# Reshaping a minibinder against a glutathione S-transferase family protein

The starting design is an 88-residue helical minibinder, and modelling cannot settle how it sits on its target, a glutathione S-transferase family protein from a Myxococcales bacterium. All structures and effects here come from computation, not experiment.

Target sequence: MLTLYIADYASVPVIRCSPPSWMAHLTLAEKGLAHRVVRLRFDAGEHRTPEMLALNPRGSVPILVDGEQVVHETLALLEYVEFVHPAPALLPPGAPARGLALTRLHEAGVLKDHGRALFGHLMRGGEASETAALGAAFEAELGLWEQAVADQPWVAGPRLSLADIAVFTYVACAVQLGLDLGRWPCMAAFYTRMRRRSAVRATWPETWTTPPPATPPWPQAESFTRP

Starting design: SEAFRTELFRQAQILYRSFRRAKRNGDDPVPAFDDFLRWNDAHGRGEPAYRGTRASVLEARAVAARGPAALDEAQAALEKFLDRYFGN

Predicted structure:
């Protein structure tokens, strides 16, 4: 039995989601793996009980328990699941393609850093000028991901990989805050492709019940879409 | 409760903004922590997050109280508390 410990999304202000938690949950769903989900209220400290600290001394989630095996650190968890449950594959088997997919997976950590900076600043109620700079940095990073999906459907090639899962969860949080993907038409198409997946529908945050705002809480550069 | 969580979030933002303003202006930031702690003591005692919130804010306050040279460290401590409170 797989048990996945994740954040209770309702306890996460502003974004009402946890991209690291969702990455893990989505990976299990894409693998079609039977699992139990335990949702931890961060506002109640449930992630920092002695029992949870025994599983992860840093007190962070996601945490996967697979029998006697305990895996934490999001990217390690994703790779562990791929290793023990290789089908359906979320990393390509050959060295050149696998090397690119692993590169893209770890590059998604840069998008994560920009997302954490922006979302954390919003959660803290930081100054508007800082919000603008952090929004611009996040959007500049999206430009690189736009190029990654310009000539292929997924960020690392013709097939879905762990890198797509990692990128998607941060992009989805931004979209739910009101980011318009119109400036990045290939990312918009990528987002739509991910949204159609049954695993994405099955793990969609329960907190995201209403349409996103028309604009994000940071200044977004004017979209210049040419037919 | 959901109402308390919303107000706790607002109070945490007030603390952070007040701290950042005091740091920028060369003012003493400790009163901002005391305002939050007073609010949390008055409203938070029956809530699951009360003691953990109080301990984390007191820790950041203690760093800030060491003086201007410690304010970058105090900011990092306060940001770490707020980020942890909001999840990974």
């Amino acid at each position: 039995m797989l048990t996945l410990y994740i954040a209770d999304y309702a306890s996460v202000p502003v974004i009402r989601c946890s991209p690291p938690s969702w990455m893990a949950h989505l990976t299990l769903a894409e693998k079609g793996l039977a699992h139990r989900v335990v949702r931890l209220r961060f506002d109640a400290g449930e992630h920092r009980t002695p029992e949870m600290l025994a599983l992860n001394p840093r007190g962070s989630v996601p945490i996967l328990v697979d029998g006697e095996q305990v895996v934490h650190e999001t990217l390690a968890l994703l790779e562990y699941v791929e290793f023990v449950h290789p089908a359906p594959a979320l990393l390509p088997p050959g060295a050149p393609a696998r090397g690119l997919a692993l590169t893209r997976l770890h590059e998604a950590g840069v998008l994560k850093d920009h997302g954490r900076a922006l979302f954390g600043h919003l959660m803290r109620g930081g100054e508007a000028s800082e919000t603008a700079a952090l929004g611009a940095a996040f959007e500049a990073e999206l430009g690189l991901w736009e190029q990654a999906v310009a000539d292929q459907p997924w960020v690392a090639g013709p097939r879905l990989s762990l890198a797509d899962i990692a990128v998607f969860t941060y992009v989805a949080c931004a979209v739910q805050l009101g980011l318009d993907l119109g400036r990045w038409p290939c990312m918009a198409a990528f987002y739509t492709r991910m949204r159609r997946r049954s695993a994405v529908r099955a793990t969609w945050p329960e907190t995201w019940t209403t349409p996103p705002p028309a604009t994000p809480p940071w200044p977004q550069a004017e979209s210049f879409t040419r037919p | 409760s959901e109402a308390f969580r919303t107000e706790l979030f607002r109070q945490a933002q007030i603390l952070y903004r007040s701290f950042r303003r005091a740091k920028r202006n060369g003012d003493d930031p400790v009163p901002a922590f005391d305002d939050f702690l007073r609010w949390n003591d008055a409203h938070g005692r029956g809530e699951p997050a009360y003691r953990g919130t109080r301990a984390s804010v007191l820790e950041a306050r203690a760093v800030a109280a060491r003086g201007p040279a410690a304010l970058d460290e105090a900011q990092a401590a306060l940001e770490k508390f707020l980020d942890r409170y909001f999840g990974n």

Each round alters the parent sequence, meaning the best design so far, and is compared with it.

## Helix 1 and helix 4

Round 1 puts isoleucine in place of the binder's Arg5, in helix 1, which has no reliable contacts yet. The replacement is predicted to reduce affinity and is dropped. The variant's position is just as uncertain as the parent's, so contacts cannot explain the result.

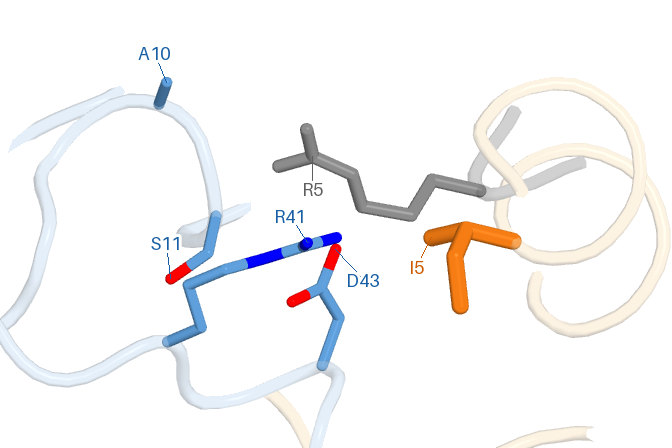
Isoleucine in place of Arg5 near target Ser11, Arg41 and Asp43, with the old side chain gray, the new one orange and target residues blue. Dashes in these pictures mark polar contacts in a single prediction; the description keeps to bonds found in a majority of the models.

Round 2 puts aspartate in place of Arg84, in helix 4, likewise without known partners. Predicted binding increases sharply, and this becomes the parent sequence. The binder now has a defined position, with Asp84 forming a salt bridge to target Arg48 and a backbone hydrogen bond to target His47. Reversing the charge probably turns repulsion from Arg48 into attraction.

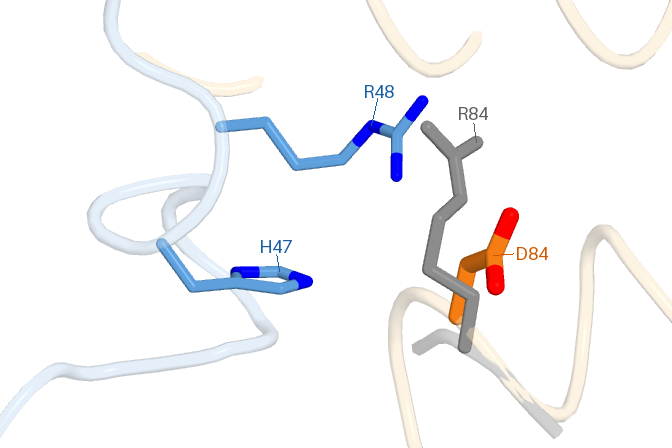
Aspartate in place of Arg84, with target His47 and Arg48.

Round 3 puts leucine in place of both Phe9 and Gln13, in helix 1. Phe9 rests against target Pro13 and Met123, while Gln13 hydrogen bonds to the Met123 backbone. The model suggests a much looser binder, so neither is kept. The variant no longer docks in a dependable way. Losing the aromatic ring, the hydrogen bond or both could be responsible.

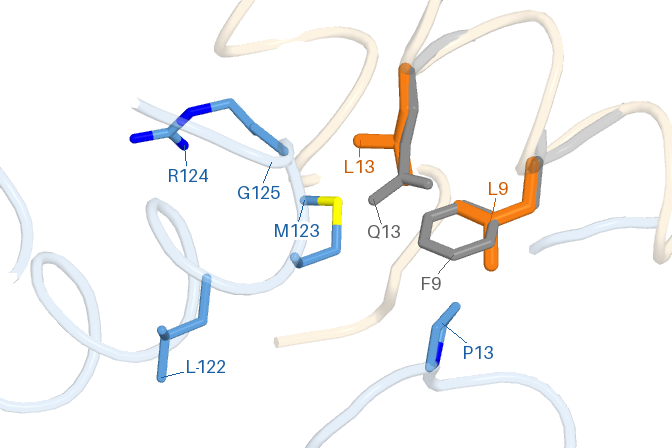
Leucines in place of Phe9 and Gln13, laid onto the parent's pose, with target Pro13 and Met123.

## The end of helix 4 and the tail

Round 4 puts methionine in place of Leu82 and phenylalanine in place of Gly87. Leu82 lies against target Met123 and Arg124, while Gly87, in the tail after helix 4, only grazes target Val12, Phe42 and Met123. The computed outcome is a gain in binding, and both replacements join the parent sequence.

Met82 keeps the same partners, and Phe87 nestles against target Arg116, Phe119, Gly120 and Met123. The binder's Asn88 also gains a hydrogen bond to target Ser21. A ring covering surface that glycine left bare is a plausible explanation, though the two replacements share the credit.

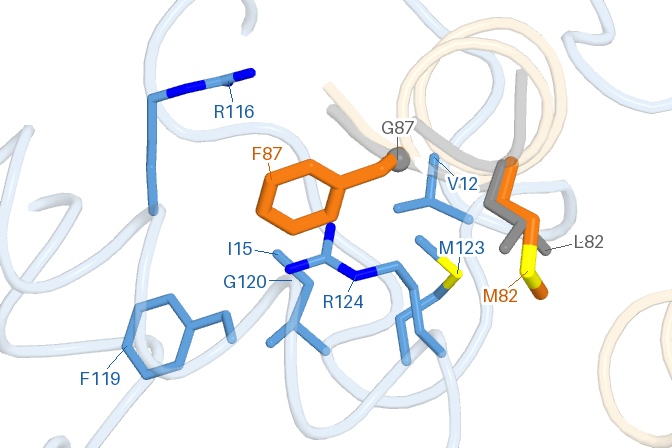
Phenylalanine in place of Gly87 and methionine in place of Leu82, with target Arg116, Phe119, Gly120, Met123 and Arg124.

Round 5 puts proline in place of Phe87, the ring on that four-residue patch. This variant is expected to bind far less tightly and is discarded. Pro87 touches only target Phe42, and the binder's Asn88 shifts from target Ser18 toward Phe119 and Gly120. Proline is probably too short to cover the patch, and its rigid backbone may redirect the tail.

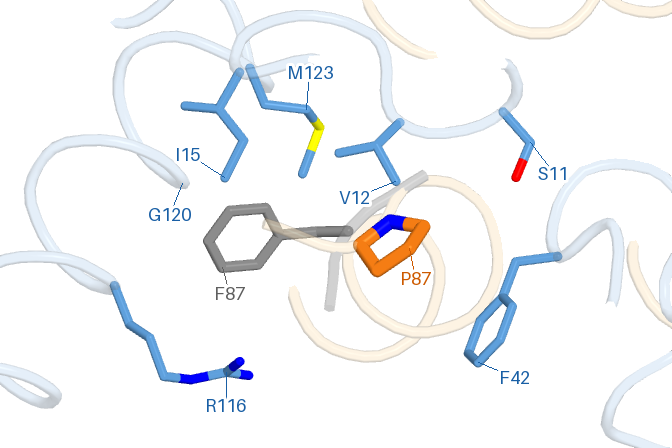
Proline in place of Phe87, with target Phe42, Arg116, Gly120 and Met123.

Round 6 puts tyrosine in place of Asp83 and isoleucine in place of Asn88. Asp83 forms a salt bridge with target Arg124. Asn88 hydrogen bonds to target Ser18, Ser21 and the Val61 backbone, and touches Phe42. The pair is predicted to reduce affinity greatly, and the parent stands.

Tyr83 hydrogen bonds to Arg124 and leans on target Gly120 and Met123, while Ile88 meets target Pro20 and Arg116. These contacts apparently cannot make up for the original salt bridge and polar network, though which loss matters more is unclear.

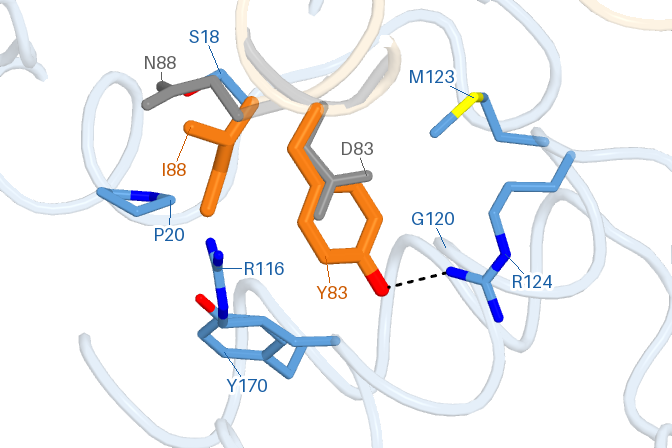
Isoleucine in place of Asn88 and tyrosine in place of Asp83, with target Ser18, Pro20, Arg116 and Arg124.

Round 7 puts alanine in place of Tyr85 and leucine in place of Phe86. Tyr85 lies over target Gly45 and makes a backbone-to-backbone hydrogen bond with target Asp43. Phe86 touches target Pro13, Asp43 and Met123. Computed binding decreases steeply, so both rings stay. Ala85 retains the hydrogen bond but loses Gly45, and Leu86 reaches only Pro13. Together, the smaller side chains likely leave the interface underfilled.

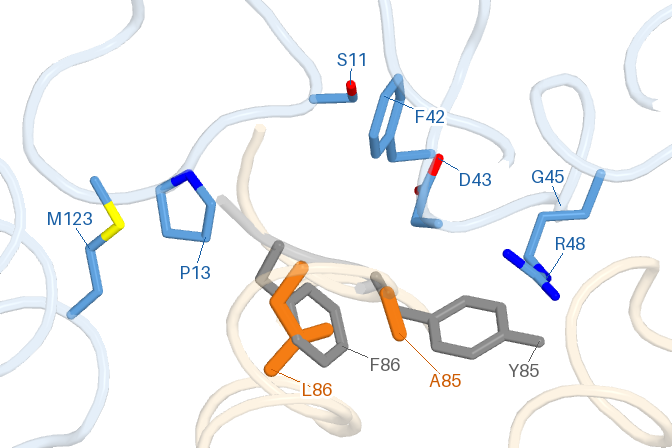
Leucine in place of Phe86 and alanine in place of Tyr85, with target Pro13, Asp43, Gly45 and Met123.

## Around target Met123, Arg124 and Arg48

Round 8 puts aspartate in place of Glu79, which rests on target Arg124, and phenylalanine in place of Met82, which touches target Met123 and Arg124. The prediction is a much looser binder, and the pair is set aside. Both positions keep their partners, and Asp79 even adds a salt bridge to Arg124. The binder's Asn88 loses its bond to target Ser21, but the contacts do not clearly account for so large a drop.

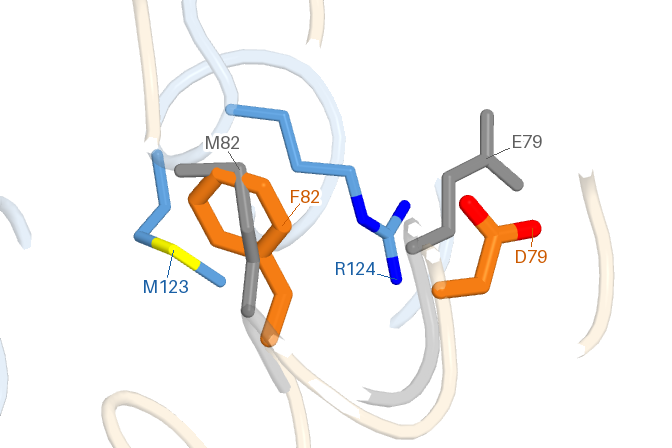
Phenylalanine in place of Met82 and aspartate in place of Glu79, with target Met123 and Arg124.

Round 9 puts arginine in place of Gln13, the hydrogen-bond partner of the target's Met123 backbone, and glutamine in place of Met82, beside Met123 and Arg124. The modelled outcome is a loss of binding, and the parent is unchanged.

Arg13 bonds to the backbones of target Leu122 and Met123, and Gln82 keeps methionine's neighbours. Farther away, the binder's Asp84 loses its salt bridge to target Arg48, and its Asn88 lets go of target Ser18. A local gain may be outweighed by a poorer fit elsewhere.

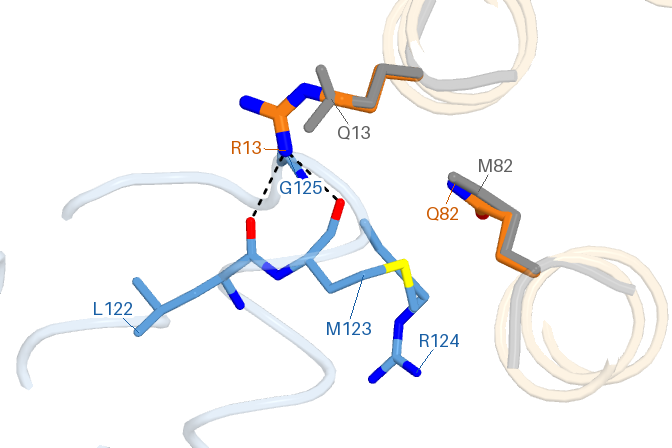
Arginine in place of Gln13 and glutamine in place of Met82, with target Leu122, Met123 and Arg124.

Round 10 puts isoleucine in place of Met82, again at target Met123 and Arg124, and histidine in place of Asp84, which pairs with target Arg48 and bonds to His47. The variant is expected to bind far less tightly and goes no further. Ile82 loses Met123. His84 keeps the His47 bond and hydrogen bonds to Arg48, but forms no salt bridge. Reduced packing and the missing negative charge could each contribute.

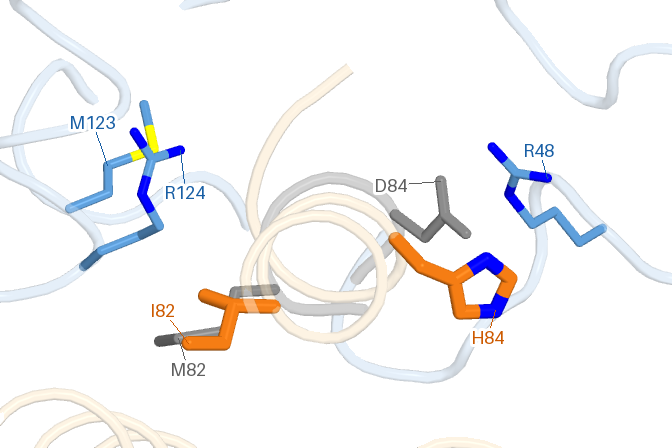
Histidine in place of Asp84 and isoleucine in place of Met82, with target Arg48, Met123 and Arg124.

## Helix 1 along target Pro13 and Arg41

Round 11 puts glutamate in place of Phe9, which spans target Pro13 and Met123. This is predicted to reduce affinity severely and is not retained. Glu9 still touches Pro13 and finds a salt bridge with target Arg16, but loses Met123. The binder's Asp84–target Arg48 bridge also disappears. A charged group seems a poor substitute for a ring on this nonpolar surface.

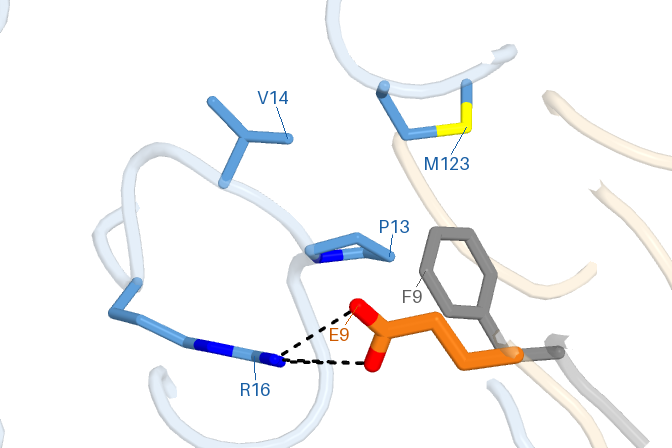
Glutamate in place of Phe9, with target Pro13, Arg16 and Met123.

Round 12 puts glutamate in place of both Arg5 and Asp83. Arg5 pairs with target Asp43 and touches target Ala44 and the like-charged Arg41, while Asp83 pairs with target Arg124. Computed binding shows essentially no change, so the parent stays.

Glu5 touches only Asp43, with no salt bridge. Glu83 preserves the bridge to Arg124, and the binder's Glu79 gains one too. Lost attraction at position 5 may be offset by relief from Arg41's repulsion or by that extra bridge.

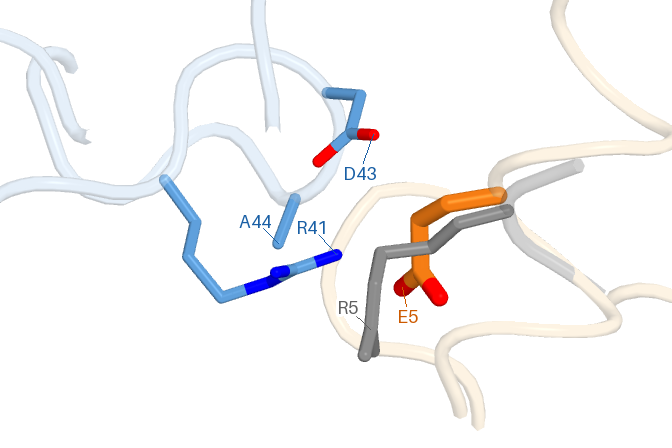
Glutamate in place of Arg5, with target Arg41, Asp43 and Ala44.

Round 13 puts aspartate in place of Glu2, which forms a salt bridge with target Arg41. The model suggests a binder neither tighter nor looser, and Glu2 remains. The shorter Asp2 only brushes Arg41, so this bridge probably contributes little.

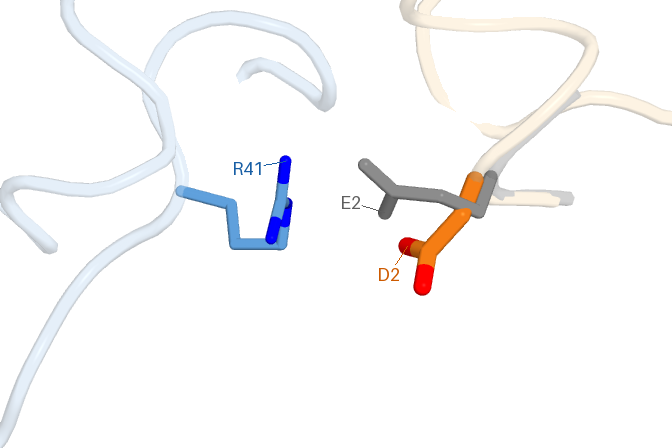
Aspartate in place of Glu2, with target Arg41.

Round 14 puts aspartate in place of Glu2, the partner of target Arg41, together with alanine in place of Phe9, on target Pro13 and Met123. The predicted outcome is a large loss of binding, and both are dropped. Asp2 does bridge to Arg41 here, but Ala9 hardly reaches Pro13 and misses Met123. Since Asp2 alone is neutral, removing the ring is the likely cause.

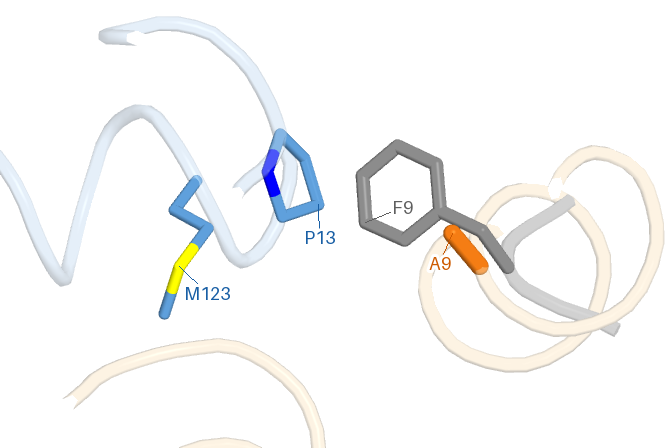
Alanine in place of Phe9, with target Pro13 and Met123.

Round 15 puts threonine in place of Glu2, again at the bridge to target Arg41. This variant is expected to bind about as tightly as the parent, which is kept. Thr2 makes no lasting contact with the target, further suggesting that the bridge is dispensable.

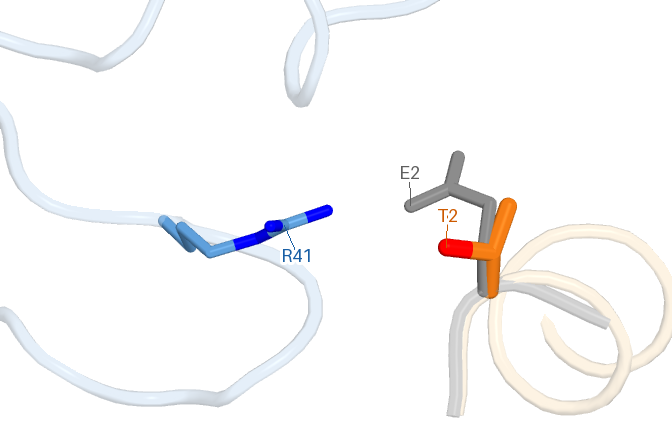
Threonine in place of Glu2, with target Arg41.

## The whole interface

The best design comes from round 4 and carries Met82, Asp84 and Phe87. It has a confidently modelled interface and is predicted to bind far better than the starting design.

Final design: SEAFRTELFRQAQILYRSFRRAKRNGDDPVPAFDDFLRWNDAHGRGEPAYRGTRASVLEARAVAARGPAALDEAQAALEKFMDDYFFN

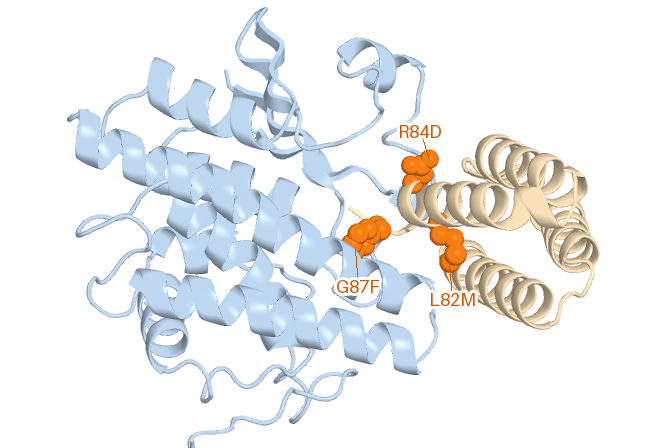
The final complex, with the target pale blue, the binder pale orange and side chains that differ from the start as orange spheres.

The predictions favor a binder anchored by helix 1, the end of helix 4 and the tail. The clearest preferences are a negative charge at binder position 84, facing target Arg48, and aromatic rings at position 9, on target Pro13 and Met123, and position 87, on target Phe119 and its neighbours.

Evidence from paired replacements is less direct, but favors keeping the binder's rings at 85 and 86, flexible nonpolar methionine at 82, an acid at 83 for target Arg124, glutamine at 13 for the target backbone, and asparagine at 88 for the target's serines. Position 2 is tolerant, and position 5 may be too.

The predictions argue against arginine at 84, proline at 87, and a small or acidic residue at 9. They also warn against giving up nonpolar packing around target Met123 for a new salt bridge.